Designing a nanobody against FAD assembly factor SdhE

The target is SdhE from a Gammaproteobacteria bacterium: MSSPAAEYSELKWRCRRGMLELDILLNDYLDRHYATMSHEQGALFSEVLDYPDQVLLDLLLGNMQSSDVRVNSMITEIQKINQP

The starting nanobody, numbered sequentially along its chain: QVQLVESGGGLVQAGGSLRLSCAVSGRLPRGSAMGWFRQAPGKEREFVATIMSYYGVTLYADSVKGRFTISRDTAKNMVFLQMNSLKIEDTALYYCAVINGDLTSLSTSAEDYDYWGQGTQVTVSS

Predicted complex (target, then binder):
């Protein structure tokens, strides 16, 4: 099944956290990867977007880590937007 | 009222391993965290590791990173601490603790934890 346009719009909306660092990282990640995301990757990203803002920020800054290796891998991919 | 019971402490030689368990009675809300602190004789209680119950996000003290692993079993309402490569300075009374509430971030301050267990002794010998 193909993803509907409402699914992208919902994810895009949830990337707007009102914190500049989060908004930049999350929006850039989504726009770079959405077209090639598997259903499983999209579900994992949706789970990560459910985290409280400060928790997500601390994961992205490297101050915290997840007990789920899949989440840690995704956090690493989101962090790569800042690499030259 | 949340009650916490630690187990798994004991005597172990340096370089060895122990696994601590903490059984949590009562239901924990989505934003709760479960953690481990330790206290050596004559010292203040020290943060070791914590995990958000629902989200599974973790934080470790620098002194234990790479050696200790916190985990939880949400179905059984338990939190665990796997302690590897134990050192003499790891000797302490280890407490399980819970923050019962709407966390927006993890805490390393003992003052933020609402419920505490009685502690389980870990003794590391040379």
């Amino acid at each position: 099944m193909s993803s509907p346009a409402a699914e992208y719009s919902e994810l895009k909306w949830r990337c707007r956290r009102g914190m500049l660092e989060l908004d930049i990282l999350l929006n850039d990640y989504l726009d770079r990867h959405y077209a090639t995301m598997s259903h499983e990757q999209g579900a994992l990203f949706s789970e990560v977007l459910d985290y409280p803002d400060q928790v997500l920020l601390d994961l992205l800054l490297g101050n915290m880590q997840s007990s789920d290796v899949r989440v840690n891998s995704m956090i690493t991919e989101i962090q790569k937007i800042n690499q030259p | 009222q949340v009650q916490l019971v630690e187990s798994g402490g004991g005597l172990v030689q340096a370089g060895g391993s122990l696994r601590l368990s903490c059984a949590v009675s009562g239901r924990l809300p989505r934003g709760s965290a479960m953690g481990w602190f330790r206290q050596a004789p004559g010292k203040e209680r020290e943060f070791v590791a914590t995990i958000m119950s629902y989200y599974g996000v973790t934080l470790y003290a620098d002194s234990v990173k790479g050696r200790f692993t916190i985990s939880r079993d949400t179905a059984k309402n338990m939190v665990f601490l796997q302690m590897n490569s134990l050192k003499i300075e790891d000797t302490a009374l280890y407490y399980c603790a819970v923050i019962n509430g709407d966390l927006t971030s993890l805490s390393t301050s003992a003052e933020d934890y609402d419920y505490w267990g009685q502690g389980t002794q870990v003794t590391v010998s040379s």

Nothing here is measured: every structure and every effect on binding is a model's prediction.

Q: The starting design is our first reference, the best design so far. What is the net effect on binding of making Y55L, G56Q and L59H in its CDR2 loop?

A: A large predicted loss. In the reference, Y55 rests against target Y51 and P52, G56 hydrogen-bonds through its backbone to target S67, and L59 grazes target N63 and M64. The mutant has no reliable pose, so we cannot say which contact suffers.

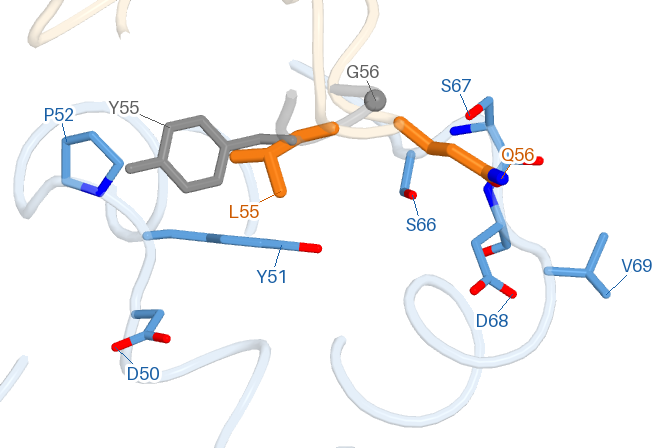
Y55L and G56Q overlaid on the reference pose near target Y51, P52 and S67, with old side chains gray, new ones orange and target residues blue. These views use one predicted model apiece and draw its polar contacts as dashes; the text follows the consensus of the predictions, so the two can differ.

Q: Is the L59F, L106F mutant a stronger binder?

A: No, it is predicted to be far weaker. Binder L59 and, in CDR3, L106 both lie by target M64. Aromatic rings may crowd that spot, but the model finds no dependable placement to check.

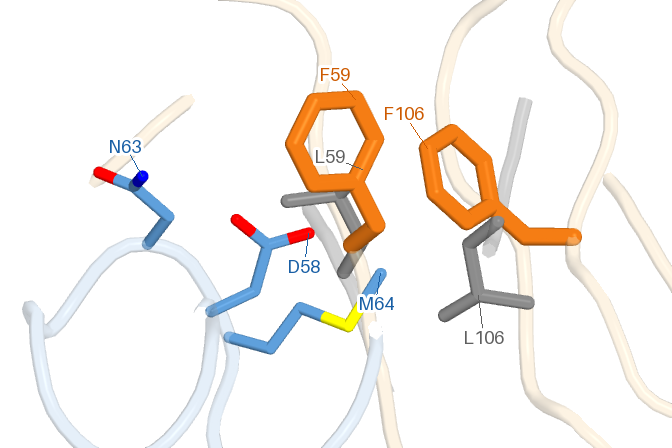
L59F and L106F near target D58, N63 and M64.

Q: How do Y55F, G56T and L59F affect affinity?

A: Predicted affinity falls steeply, and the pose is uncertain. The ring beside target Y51 loses its hydroxyl, and binder 59 grows. Threonine also restricts the backbone angles that glycine allows, which might disturb the bonding to target S67.

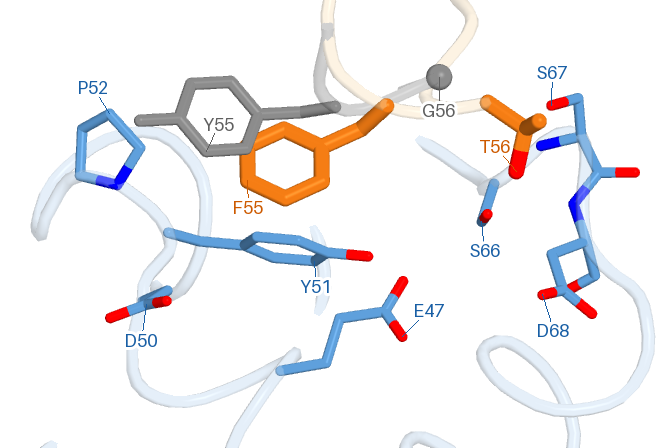
G56T and Y55F overlaid on the reference pose near target Y51, P52 and S67.

Q: Does the Y55D, T58I, L103G mutant retain, exceed or fall short of the reference's binding?

A: It falls far short in the prediction, with no trustworthy pose. A charge replaces the ring against target Y51 and P52, isoleucine lacks the hydroxyl with which T58 bonds to the backbone of target Q65, and glycine removes a side chain that brushed target P52. Any of these could matter.

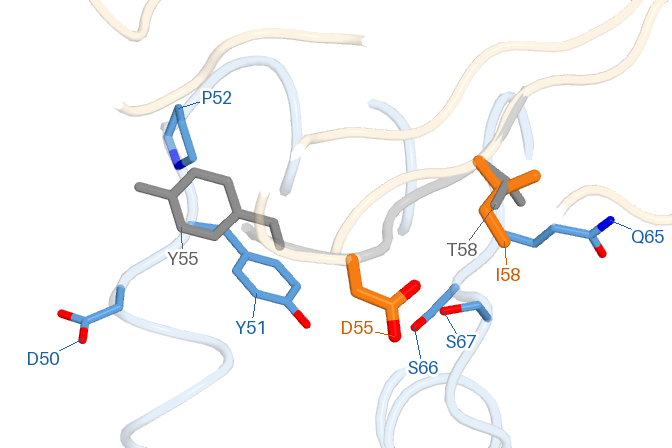
Y55D and T58I overlaid on the reference pose near target Y51, P52 and Q65.

Q: What is the net effect of T58M with S105T?

A: A predicted gain. Binder M58 gives up the hydroxyl's hydrogen bond but keeps the backbone pairing with target Q65, and its long, flexible side chain lies along target Q65, S66 and S67, where threonine packed only against S67. In CDR3, T105 still touches target Q54 but loses serine's hydrogen bond to target D58. Broader packing may outweigh the lost bonds, though neither replacement is tested alone. This mutant becomes the reference.

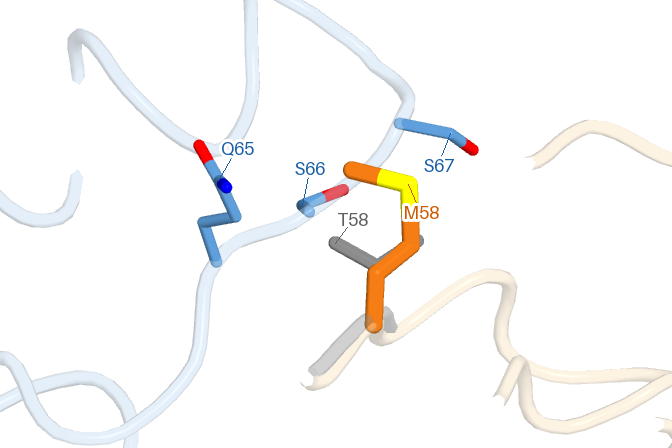
T58M beside target Q65, S66 and S67.

Q: Does adding Y55L, M58L and T104E make a stronger binder?

A: No, a much weaker one is predicted. L58 keeps methionine's partners, L55 trades packing on target Y51 for a backbone hydrogen bond, and E104, like threonine, is marginal. Elsewhere, binder G56 gains a bond to target S66, but M52 and V57 lose target V55, and T105 loses target Q54. Pulling away from that target helix may be the cost.

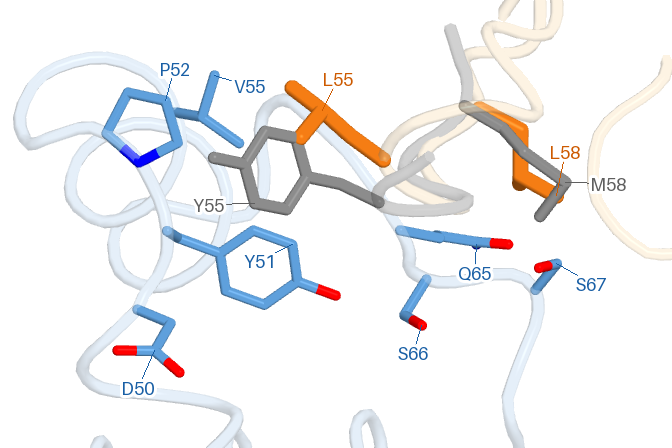
M58L and Y55L near target Y51, P52, V55 and Q65 to S67.

Q: What do L59N, T104N and T105V do to affinity?

A: Computed affinity drops sharply. N59 still meets target M64, but offers a polar amide to a greasy side chain. N104 loses threonine's faint contacts with target P52, Q54 and V55, and V105 no longer holds target Q54, suggesting a looser CDR3.

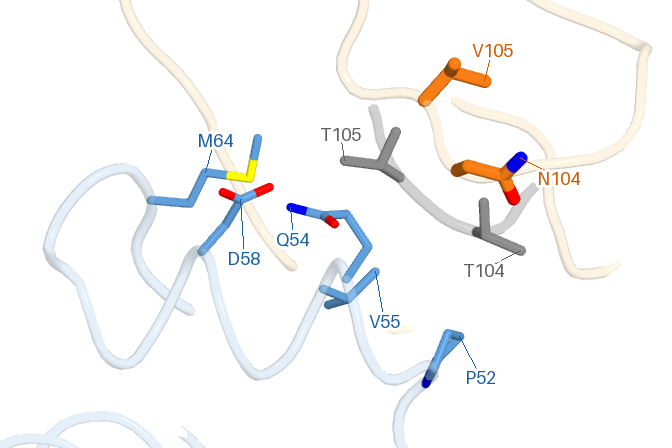
T105V and T104N near target P52, Q54 and V55.

Q: Does the Y55L, V57I, G101R mutant match, beat or trail the reference?

A: It beats it in the model. With an extra carbon, binder I57 keeps valine's contacts with target Y51, V55, L59 and M64 and also reaches S66, plausibly filling this largely hydrophobic patch better. L55 keeps target Y51 but lets go of P52, and position 101 has no lasting contact before or after. The credit is shared, and all three replacements enter the reference.

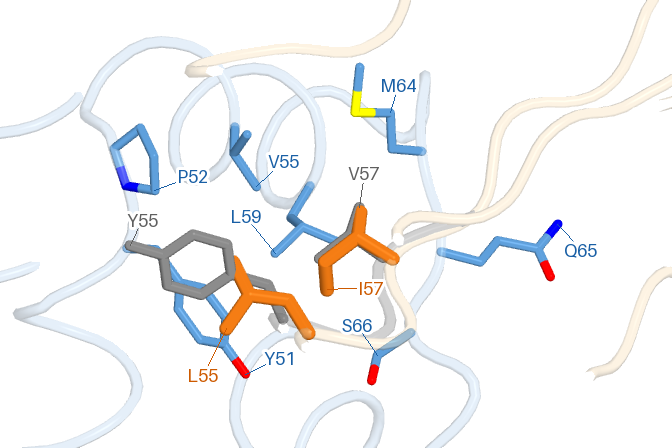
V57I and Y55L among target Y51, V55, L59, M64 and S66.

Q: What is the net result of L59Q with L106V?

A: A large loss in predicted binding. Both binder positions still touch target M64, and binder T104 even gains packing on target P52. The contacts alone do not explain the loss, though a polar glutamine and a shorter valine may cover methionine less well than leucines do.

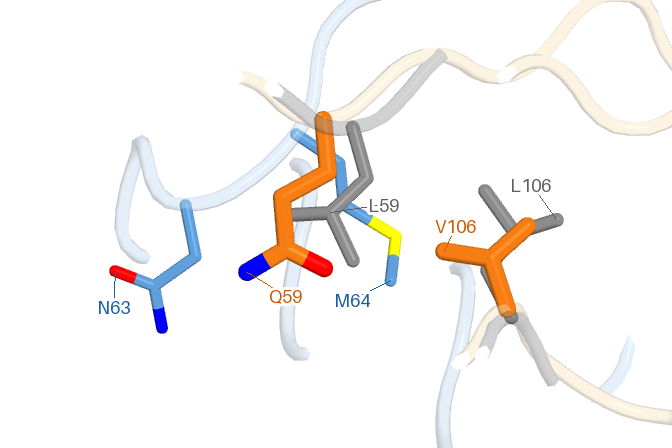
L59Q and L106V beside target N63 and M64.

Q: Is the L59I, T104L, T105A mutant stronger?

A: No, it is modelled as far weaker, without a credible pose. Isoleucine moves the branch point of the side chain on target M64, leucine enlarges a peripheral residue, and alanine trims the one against target Q54. Their effects cannot be separated.

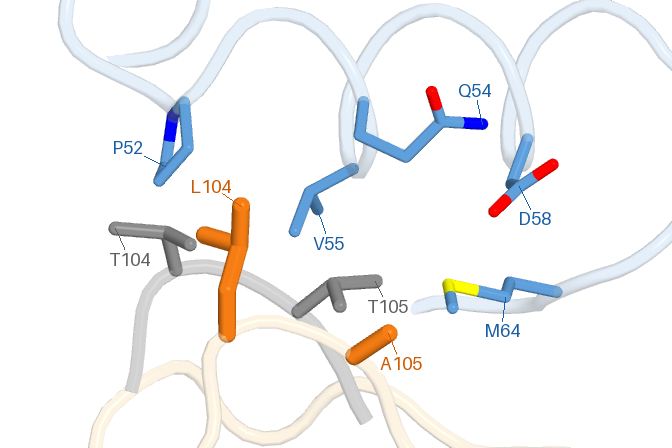
T104L and T105A near target P52, Q54 and V55.

Q: How does affinity respond to M52I and M58L?

A: It decreases greatly in the prediction, and the model cannot place the nanobody with confidence. In the reference, binder M52 leans on target V55, and M58 follows target Q65 to S67. Shorter, branched side chains may fit these surfaces less easily.

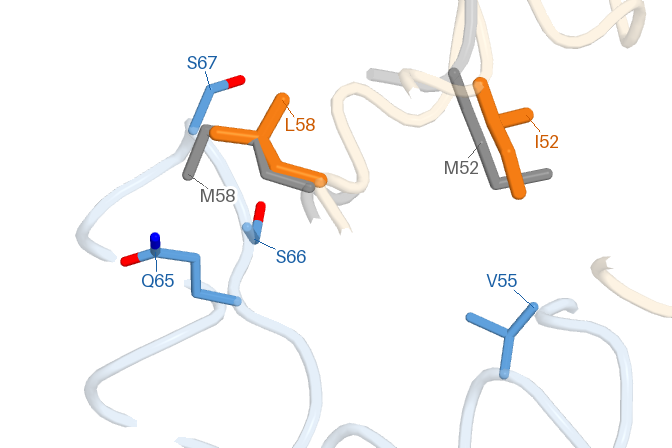
M58L and M52I near target V55 and Q65 to S67.

Q: With L55H, M58L and L106M, is the reference's binding retained, exceeded or missed?

A: It is missed by a wide predicted margin. Yet H55 still meets target Y51, L58 target Q65 to S67, and M106 target M64. With the same partners throughout, the contacts offer no explanation.

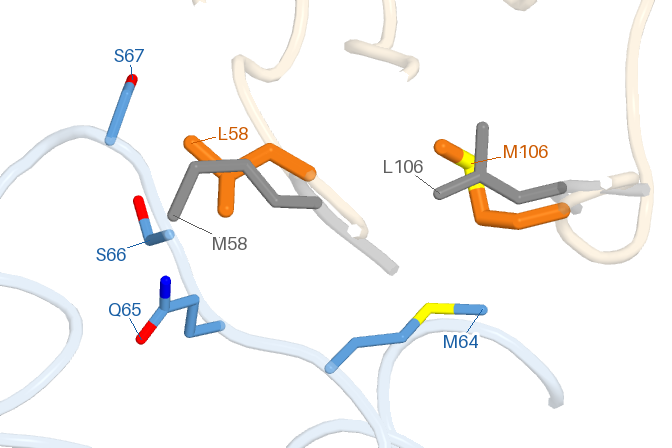
M58L and L106M beside target M64 to S67.

Q: What is the net effect of L59F and T104S?

A: A predicted loss, though a more moderate one. Binder F59 extends leucine's contact with target M64 to N63, while S104 skims the same target residues as threonine. Touching more of the target does not guarantee a better fit.

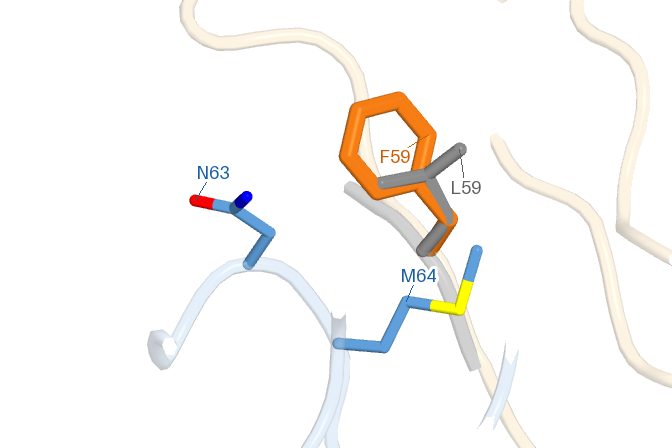
L59F beside target N63 and M64.

Q: Do L55G and G56Y give a stronger binder?

A: No, a far weaker one is expected, and no pose is convincing. Binder 55 loses the side chain that met target Y51, while a bulky ring arrives where the binder's backbone pairs with target S67. Either could unsettle CDR2.

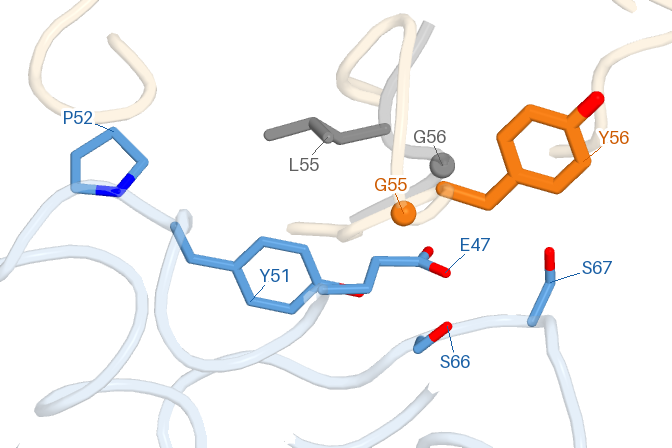
G56Y and L55G near target Y51, P52 and S67.

Q: What happens to affinity with G56S, I57W and M58L?

A: Predicted affinity decreases heavily, with no settled pose. This stretch normally supplies the backbone bonds to target Q65 and S67. Tryptophan may be too large for isoleucine's place among target Y51, V55, L59 and M64, but both its neighbours change too.

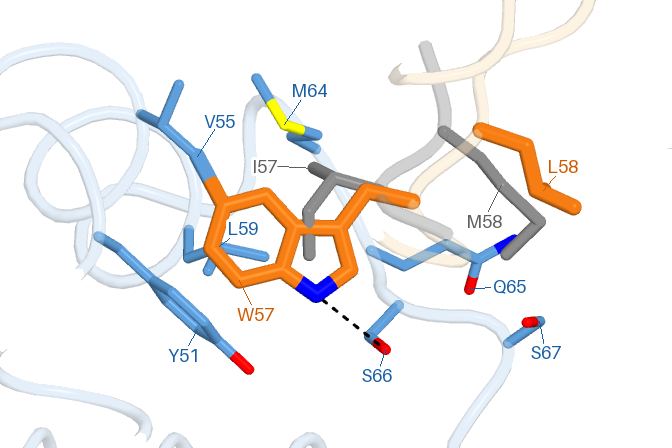
I57W and M58L near target Y51, V55, L59 and M64 to S67.

Q: Does the G56L, L59R, L106I mutant equal, surpass or fall below the reference?

A: It falls far below in computed binding. L56 preserves the backbone bonds to target S67, R59 and I106 still touch target M64, and binder T105 gains a hydrogen bond to target D58. The contacts do not account for the decline; backbone strain at 56 or a charge beside methionine might.

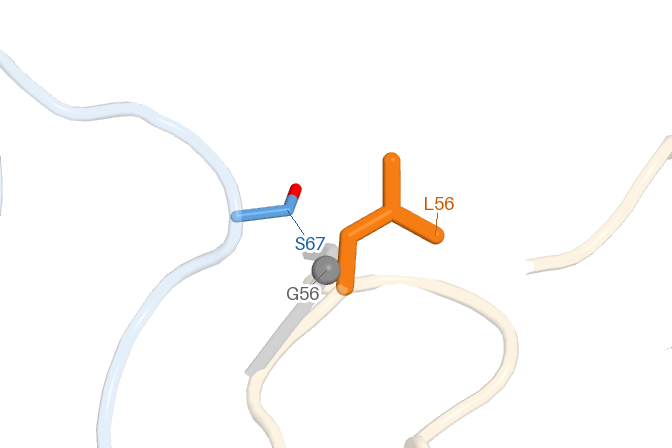
G56L beside target S67.

Q: Taken together, what do I57V, M58E and T104D do to binding?

A: They bring a large predicted loss. Binder V57 no longer reaches target Y51 or S66. E58 adds a hydrogen bond to target Q65 but also drops S66, and D104 stays peripheral. The new polar bond seems a poor trade for lost packing and added charge.

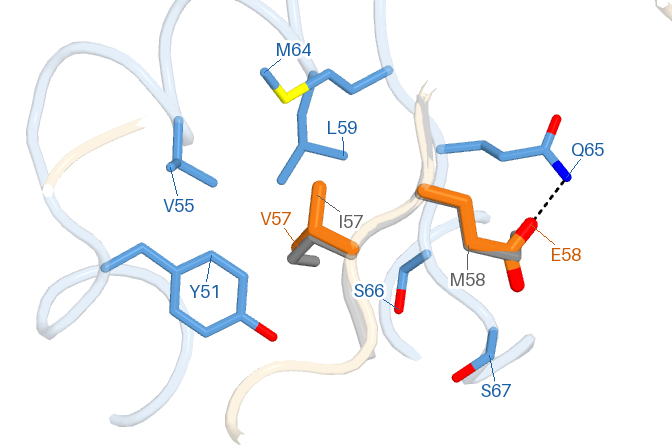
I57V and M58E near target Y51, V55 and Q65 to S67.

Q: Is the Y54L, L103V, T104E mutant a stronger binder?

A: Yes, it is predicted to be stronger, and it becomes the reference. Binder positions 54 and 103 make no persistent contact before or after, and E104 just brushes target P52 and V55, losing threonine's faint touch on Q54. Direct contacts do not explain the gain, which might come from loop shape.

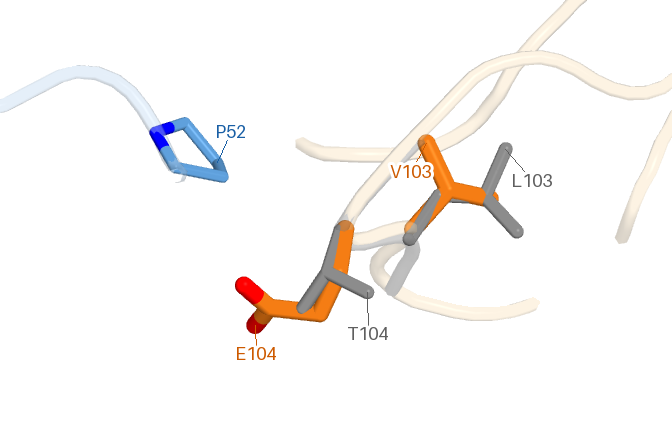
T104E and L103V near target P52.

This last mutant is the best design overall, with a confidently modelled interface and far better predicted binding than the start. It carries Y54L, Y55L, V57I, T58M, G101R, L103V, T104E and S105T. Both Y55L and T104E also appear in losing mutants, so a combination's result is no verdict on each member.

The final sequence: QVQLVESGGGLVQAGGSLRLSCAVSGRLPRGSAMGWFRQAPGKEREFVATIMSLLGIMLYADSVKGRFTISRDTAKNMVFLQMNSLKIEDTALYYCAVINRDVETLSTSAEDYDYWGQGTQVTVSS

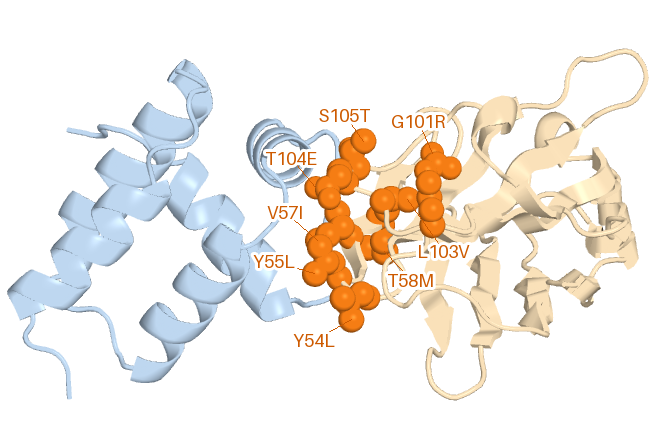
The final complex, with the target pale blue, the binder pale orange and side chains that differ from the start as orange spheres.

What does SdhE want from a binder? The predictions favor a CDR2 whose backbone, at binder 56 and 58, pairs with target S67 and Q65, with glycine at 56 and a flexible methionine at 58. They favor medium-sized hydrophobic side chains around it: binder I57 among target Y51, V55, L59 and M64, M52 on target V55, L55 on target Y51, and leucines at 59 and 106 on target M64. Binder T105 against target Q54 and framework Y60 against target Q65 complete the interface.

They disfavor replacing binder G56, L59 or L106, putting leucine or glutamate at 58, and giving up packing for an extra hydrogen bond. Since every replacement comes in combination, these are tendencies rather than isolated effects.